Client: A phenylalanine sits right after a proline, the only aromatic residue in a largely helical patch of my target. The protein is Rpo4, a subunit of archaeal DNA-directed RNA polymerase, and my binder is a nanobody.

The target sequence is: MEEEYVSLAEMKGLLEKEKAARGELNQEQQYSLGHASTFAKIDPAKVPALVKELMAIPMMSPFNAAKIADLQPTHLDDVRAIFAKERFSLPKEDAEKVLEIVRNHQ

The starting nanobody is: QVQLQESGGGLVQAGGSLRLSCKASGITGIILLSTWYRQAPGKERELVALIFQNGTIYTVDSVKGRFTISRDNVQNTVYLEMNNLKPEDTAVYYCNAILGDVLEEYWGQGTQVTVSS

Structure prediction before any mutation:
């Protein structure tokens, strides 16, 4: 039996439209968006500029900058999950900068 | 002073292979990101592949499966293994490095790759 594939980029787009329409996502929708964002891929040509901007943020590491490029977070919870195993918490202001930087390199 | 030196370019028949090398010298910090770009005659420079300090690799779709980027941290050398070459791969290939501590970008002088049919 053939399985029908819904791309993670398609799923991400659908959840982002719902968030825009309602102003917020519930917990299950936030989890689904995080998963879809995890598998969406950046245009490789944008990665160098994205990384340069991310590395200007205090506490940013090459490892986390690479994860951000891979995962393309769209919500604060996504950014916090990327830093969850660190011994520090990324300040909310800096997490918001990450989202802005990612958005500007779509 | 940081310097990048490409080598390994040349003339090759379609279907052939080449391995480009980018040796970095004068490094006083950690290379955050190494990138191969190419520029064909009359076209804009385009990214081909990149590798992060942590080993994560991105490759553009047009060369995926044919080109492989890799790194030797002992020799401070980044490679681009190019297989099943096509005439459209003809270009000057440039390596680029971004150093993590100063976020400065460095370029090599380029190496010509010519693929004949």
């Amino acid at each position: 039996m053939e399985e029908e594939y819904v791309s993670l980029a398609e799923m991400k787009g659908l959840l982002e439209k719902e968030k825009a329409a309602r102003g917020e996502l519930n917990q299950e929708q936030q989890y689904s968006l995080g998963h879809a964002s995890t598998f969406a891929k950046i245009d490789p040509a944008k990665v160098p500029a994205l990384v340069k901007e991310l590395m200007a943020i205090p506490m940013m590491s090459p490892f986390n900058a690479a994860k951000i490029a891979d995962l393309q977070p769209t919500h604060l919870d996504d950014v916090r999950a990327i830093f969850a195993k660190e011994r520090f918490s990324l300040p909310k202001e800096d997490a918001e900068k990450v989202l802005e930087i990612v958005r500007n390199h779509q | 002073q940081v310097q990048l030196q490409e080598s390994g370019g040349g003339l090759v028949q379609a279907g052939g292979s080449l391995r480009l090398s980018c040796k970095a010298s004068g490094i006083t910090g950690i290379i955050l990101l190494s990138t191969w770009y190419r520029q064909a005659p009359g076209k804009e420079r385009e990214l081909v592949a990149l590798i992060f300090q942590n080993g994560t690799i991105y490759t553009v779709d047009s060369v995926k499966g044919r080109f492989t980027i890799s790194r030797d941290n002992v020799q401070n050398t980044v490679y681009l293994e190019m297989n099943n070459l096509k005439p459209e791969d003809t270009a000057v290939y440039y390596c680029n490095a971004i150093l993590g501590d100063v976020l400065e970008e460095y370029w090599g002088q380029g190496t010509q790759v010519t693929v004949s049919s």

Consultant: The structures and binding effects we discuss are all predictions rather than measurements, and they may be mistaken. Numbering runs sequentially along each chain, without an antibody scheme. The starting nanobody is the current lead, though the model cannot place it on the target with confidence.

Client: What does V102->T, in the nanobody's CDR3, do?

Consultant: Predicted affinity is higher, and this mutant becomes the current lead. The nanobody now takes up a defined pose, yet T102 makes no lasting contact with the target. Threonine has valine's shape with a hydroxyl in place of one methyl, but the contacts do not explain why that helps.

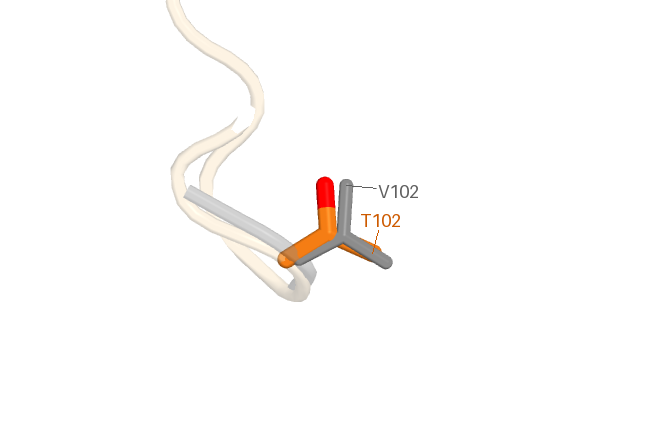
V102->T, with the old binder laid onto the new pose, the old side chain gray and the new one orange; target residues, blue in the close-ups, are too distant to be drawn here. The close-ups each come from a single predicted structure, whose polar contacts are dashed; the text follows the consensus of the predictions, so the two can differ.

Client: How about L33->Q, in CDR1?

Consultant: That mutant is far less likely to bind, by the model. In the current lead, L33 rests against the target's P48, and with glutamine there is no reliable pose. A polar amide is probably a poor partner for the nonpolar proline ring. Leucine stays.

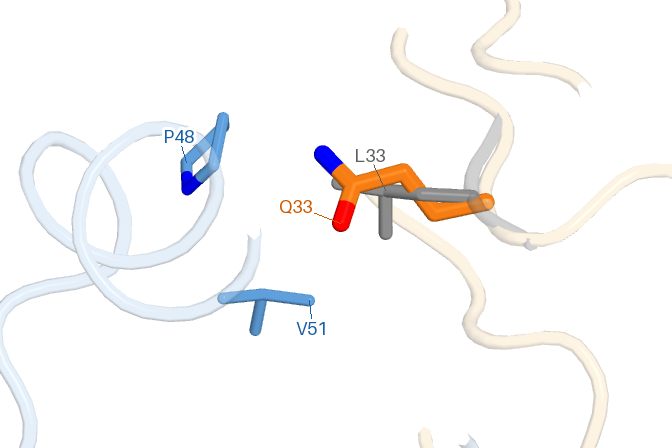
L33->Q, with the mutant laid onto the earlier design's pose beside target residues P48 and V51.

Client: And L50->V, in CDR2?

Consultant: Predicted affinity is about the same, so the current lead keeps L50. Leucine lies against the target's V47 and P48, whereas the shorter valine only grazes its P44. The binder's L33 picks up a contact with target V51, which may offset the loss.

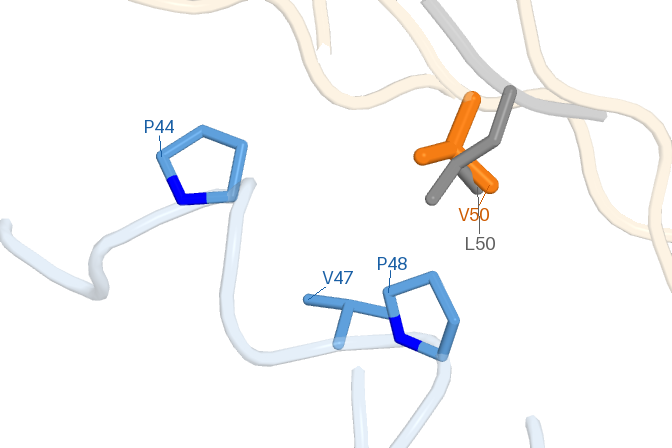
L50->V, shown with target residues P44, V47 and P48.

Client: What happens with F52->Y, also in CDR2?

Consultant: Predicted affinity is much lower, and the mutation is dropped. F52 sits against the target's V47, V51 and A66, all nonpolar, while the tyrosine mutant cannot be placed confidently. The only addition is a hydroxyl, so I infer that this spot has little room for extra length or a polar group.

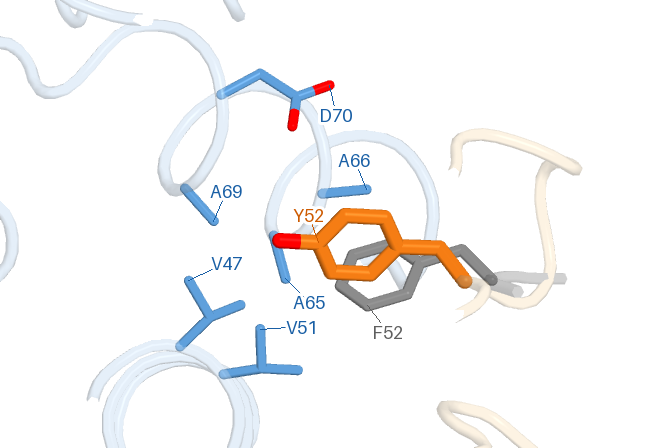
F52->Y among target residues V47, V51, A65, A66, A69 and D70.

Client: What about L33->G, in CDR1?

Consultant: By the model, binding is far less likely, and L33 is retained. Glycine removes the side chain that meets the target's P48, and no dependable pose remains. It may loosen the loop as well. Taken with the glutamine result, this suggests the position needs a nonpolar side chain to cover the proline.

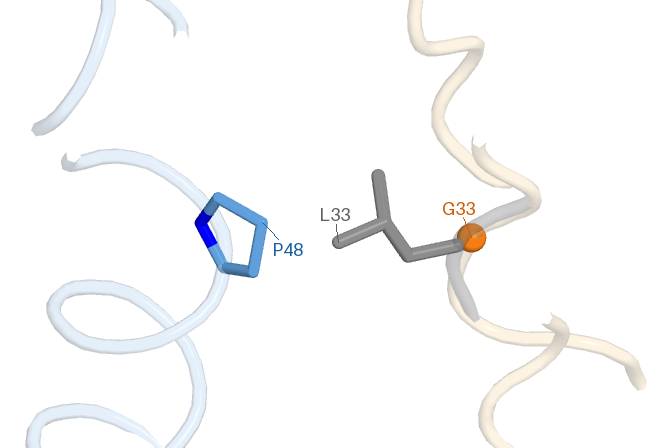
L33->G, with the mutant laid onto the earlier design's pose next to target residue P48.

Client: How does F52->L, in CDR2, fare?

Consultant: Predicted affinity is much higher, and this becomes the current lead, carrying T102 and L52. Leucine keeps the ring's contacts with target V47 and A66 but gives up V51. Around it, the binder's I30 and Q53 now reach target P62, and its N54 reaches target A66. Binder L47 loses target A45, and a salt bridge between binder E105 and target K52 goes too. A smaller nonpolar side chain plausibly lets the neighbouring loops settle closer, which also fits the result for the larger tyrosine.

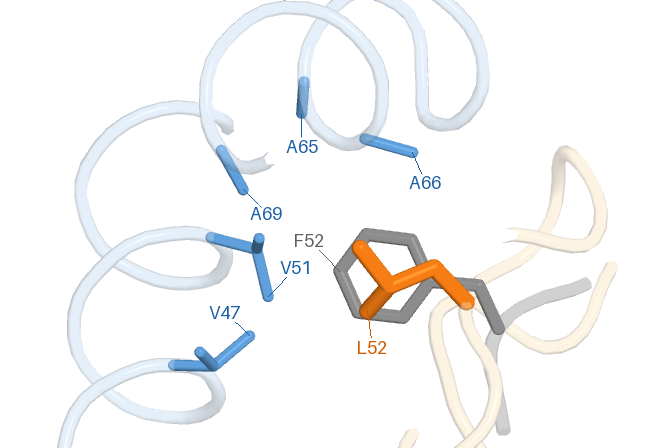
F52->L, shown with target residues V47, V51, A65, A66 and A69.

Client: What does N54->F do in the same loop?

Consultant: It makes predicted affinity far lower, so N54 stays. The asparagine nestles against the target's F63 and A66, and with phenylalanine the model finds no convincing pose. Pairing one aromatic ring with another can look attractive, but this one may simply be too bulky.

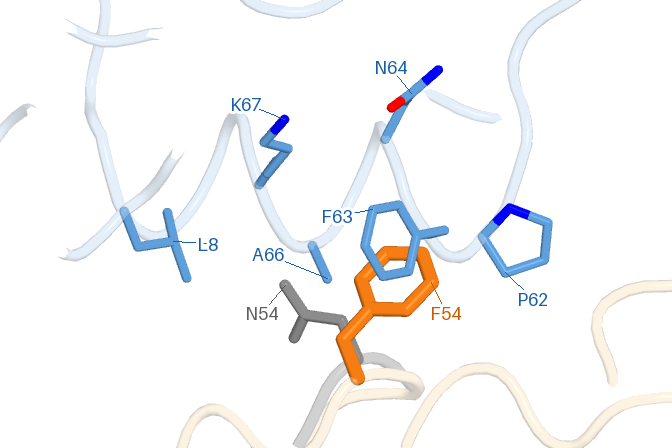
N54->F, with the mutant laid onto the earlier design's pose near target residues including P62, F63, A66 and K67.

Client: And N54->S?

Consultant: This mutant is much less likely to bind, by the model, and is set aside. Serine still touches target F63 but no longer A66, and binder I30 comes away from target P62. The binder's T56 and Y58 gain hydrogen bonds to target D70, and its K64 is no longer close to the like-charged target K41, yet these apparent benefits do not compensate. Serine may be too small to fill the space that asparagine occupies.

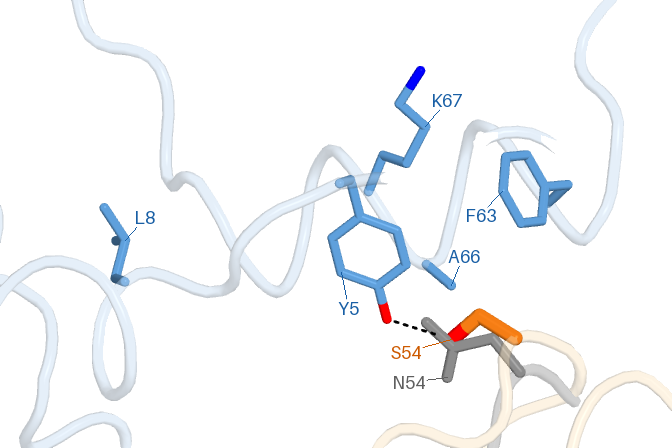
N54->S, shown with target residues Y5, L8, F63, A66 and K67.

Client: What about Q53->I, next door in CDR2?

Consultant: Predicted affinity is higher, and I53 joins T102 and L52 in the current lead. Glutamine touches only the target's P62, while isoleucine spans both P62 and F63. A branched hydrocarbon probably suits those two rings better than an amide does. Elsewhere, binder L47 regains target A45, binder L32 loses target M55, and binder K64 moves away from target K41.

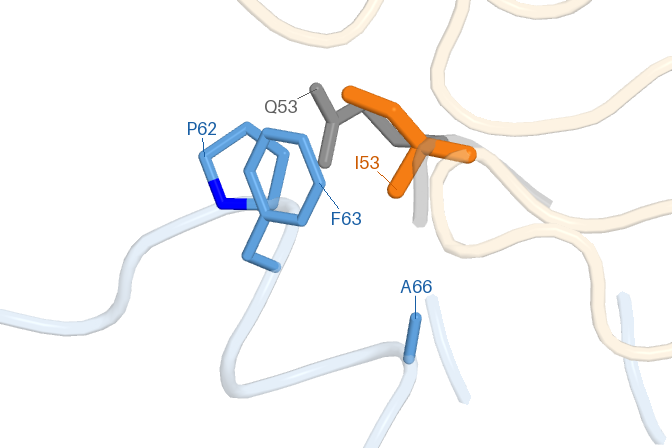
Q53->I beside target residues P62, F63 and A66.

Client: In CDR3, what comes of L103->W?

Consultant: Much lower predicted affinity, so leucine is kept. Either side chain lies against the target's M55, but in the mutant, binder I98 loses its contact with target K52. The large indole finds no new partner and may push nearby CDR3 residues out of place.

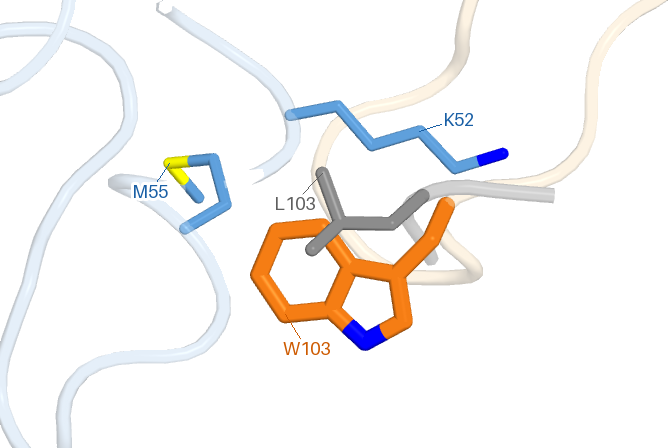
L103->W, shown with target residues K52 and M55.

Client: How about Y58->R, in CDR2?

Consultant: The mutant is about as likely to bind, by the model, and the current lead is unchanged. Tyrosine covers the target's I42, P44 and V47 and hydrogen bonds to the backbone of its A69. Arginine keeps only P44 of these and forms a salt bridge with target D70, while binder L50 loses target P48. It looks like an even trade of packing for charge pairing.

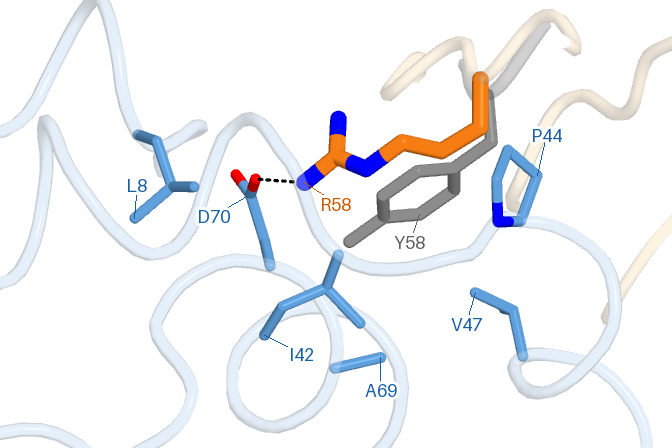
Y58->R among target residues including I42, P44, V47, A69 and D70.

Client: What does I53->F do in that loop?

Consultant: Predicted affinity is lower, so I53 remains. Phenylalanine meets the same target residues as isoleucine, P62 and F63, and binder L32 even recovers target M55. The contacts do not account for the drop, though a flat, rigid ring may fit less snugly here.

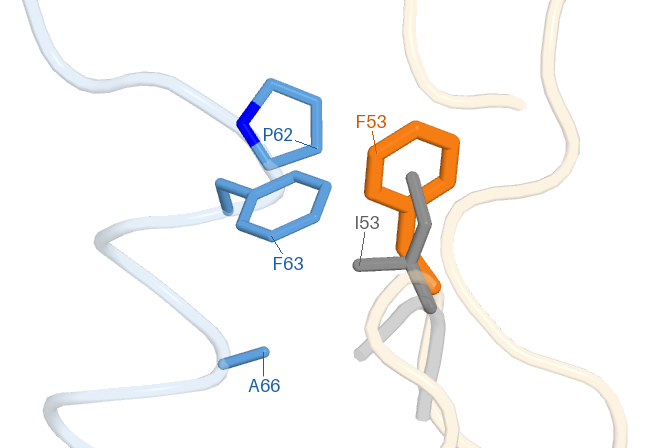
I53->F beside target residues P62, F63 and A66.

Client: And E105->Y, in CDR3?

Consultant: The model makes binding far less likely, and the mutation is not kept. Glutamate only brushes the target's K52, and tyrosine lies against it more fully. However, binder I98 loses that same lysine, and over in CDR2, L52 loses target V47 and I53 loses target F63. The ring may shift the whole nanobody, and removing a negative charge near a lysine could also cost something.

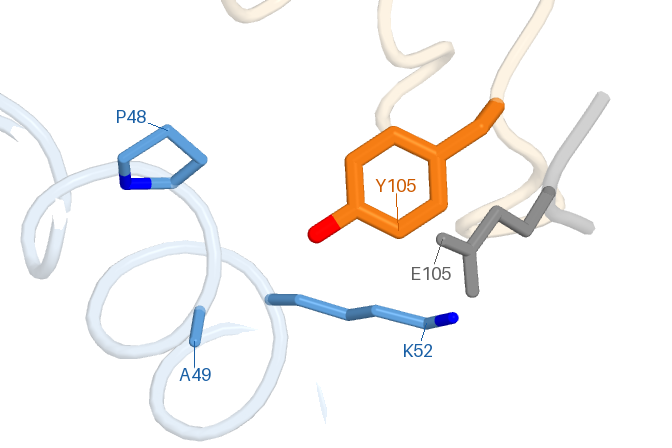
E105->Y, shown with target residues P48, A49 and K52.

Client: What about E105->D?

Consultant: Predicted affinity is essentially unchanged, and E105 stays. Aspartate turns the glancing contact with target K52 into a salt bridge. Binder L103 adds a backbone hydrogen bond to that lysine, and binder L32 touches target M55. Why these bring no gain is unclear, although polar pairs at a surface often add little because water competes for them.

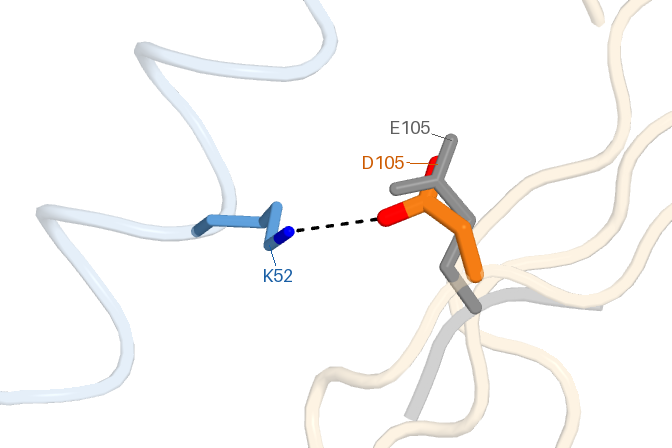
E105->D next to target residue K52.

Client: How does L32->F, in CDR1, turn out?

Consultant: It leaves predicted affinity about level, so the current lead keeps L32. Leucine touches the target's V51 and P62, and phenylalanine extends that to M55 and A65. Meanwhile binder L52 exchanges target V47 for V51. There seems to be room for a ring here, but wider coverage brings no clear advantage.

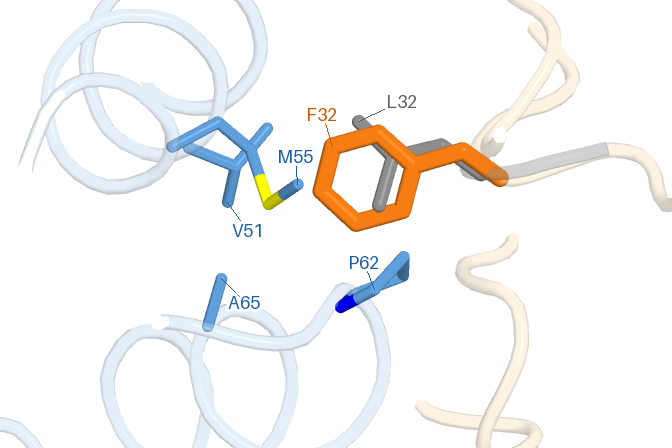
L32->F, with the old binder laid onto the new pose among target residues V51, M55, P62 and A65.

Client: And N54->D, in CDR2?

Consultant: By the model, binding is about equally likely, and N54 is retained. Aspartate sits against the target's F63 and A66 just as asparagine does. The two are nearly the same shape, so alongside the serine and phenylalanine results, this suggests size matters more than charge here.

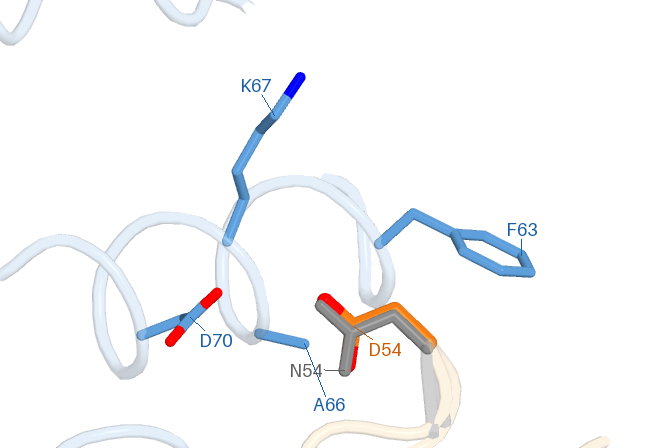
N54->D, shown with target residues F63, A66, K67 and D70.

Client: Where does that leave the design?

Consultant: The best design overall carries V102->T, F52->L and Q53->I. Its predicted affinity is far higher than the starting nanobody's, and its interface is modelled with confidence.

Its sequence is: QVQLQESGGGLVQAGGSLRLSCKASGITGIILLSTWYRQAPGKERELVALILINGTIYTVDSVKGRFTISRDNVQNTVYLEMNNLKPEDTAVYYCNAILGDTLEEYWGQGTQVTVSS

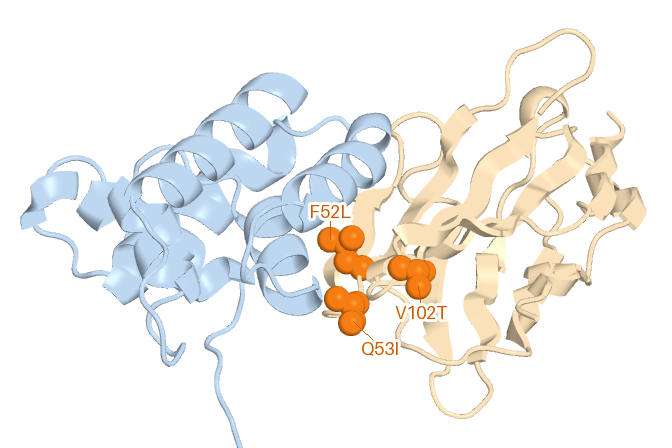
The whole final complex, with the target pale blue, the binder pale orange and the side chains from V102->T, F52->L and Q53->I as orange spheres.

Client: So what does this target want from a binder?

Consultant: The predictions favor medium-sized nonpolar side chains across its helices, with CDR2 at the centre. That means leucine at binder position 52 against target V47 and A66, isoleucine at 53 against target P62 and F63, and something the size of asparagine or aspartate at 54. They also favor leucine at binder positions 33 and 103, covering target P48 and M55 respectively, and threonine at 102, for reasons the contacts do not show.

The binder's I30, L32, L47, L50, Y58, V60 and I98 extend the packing, while its T56 and Y58 hydrogen bond to target D70 and the A69 backbone respectively. The model tolerates phenylalanine at binder position 32, valine at 50, arginine at 58 and either acidic residue at 105.

The predictions argue against aromatic bulk at binder positions 52, 53, 54, 103 and 105, against glutamine or glycine at 33, and against shrinking 54 to serine. They favor a close fit of moderate side chains over added bulk or extra salt bridges.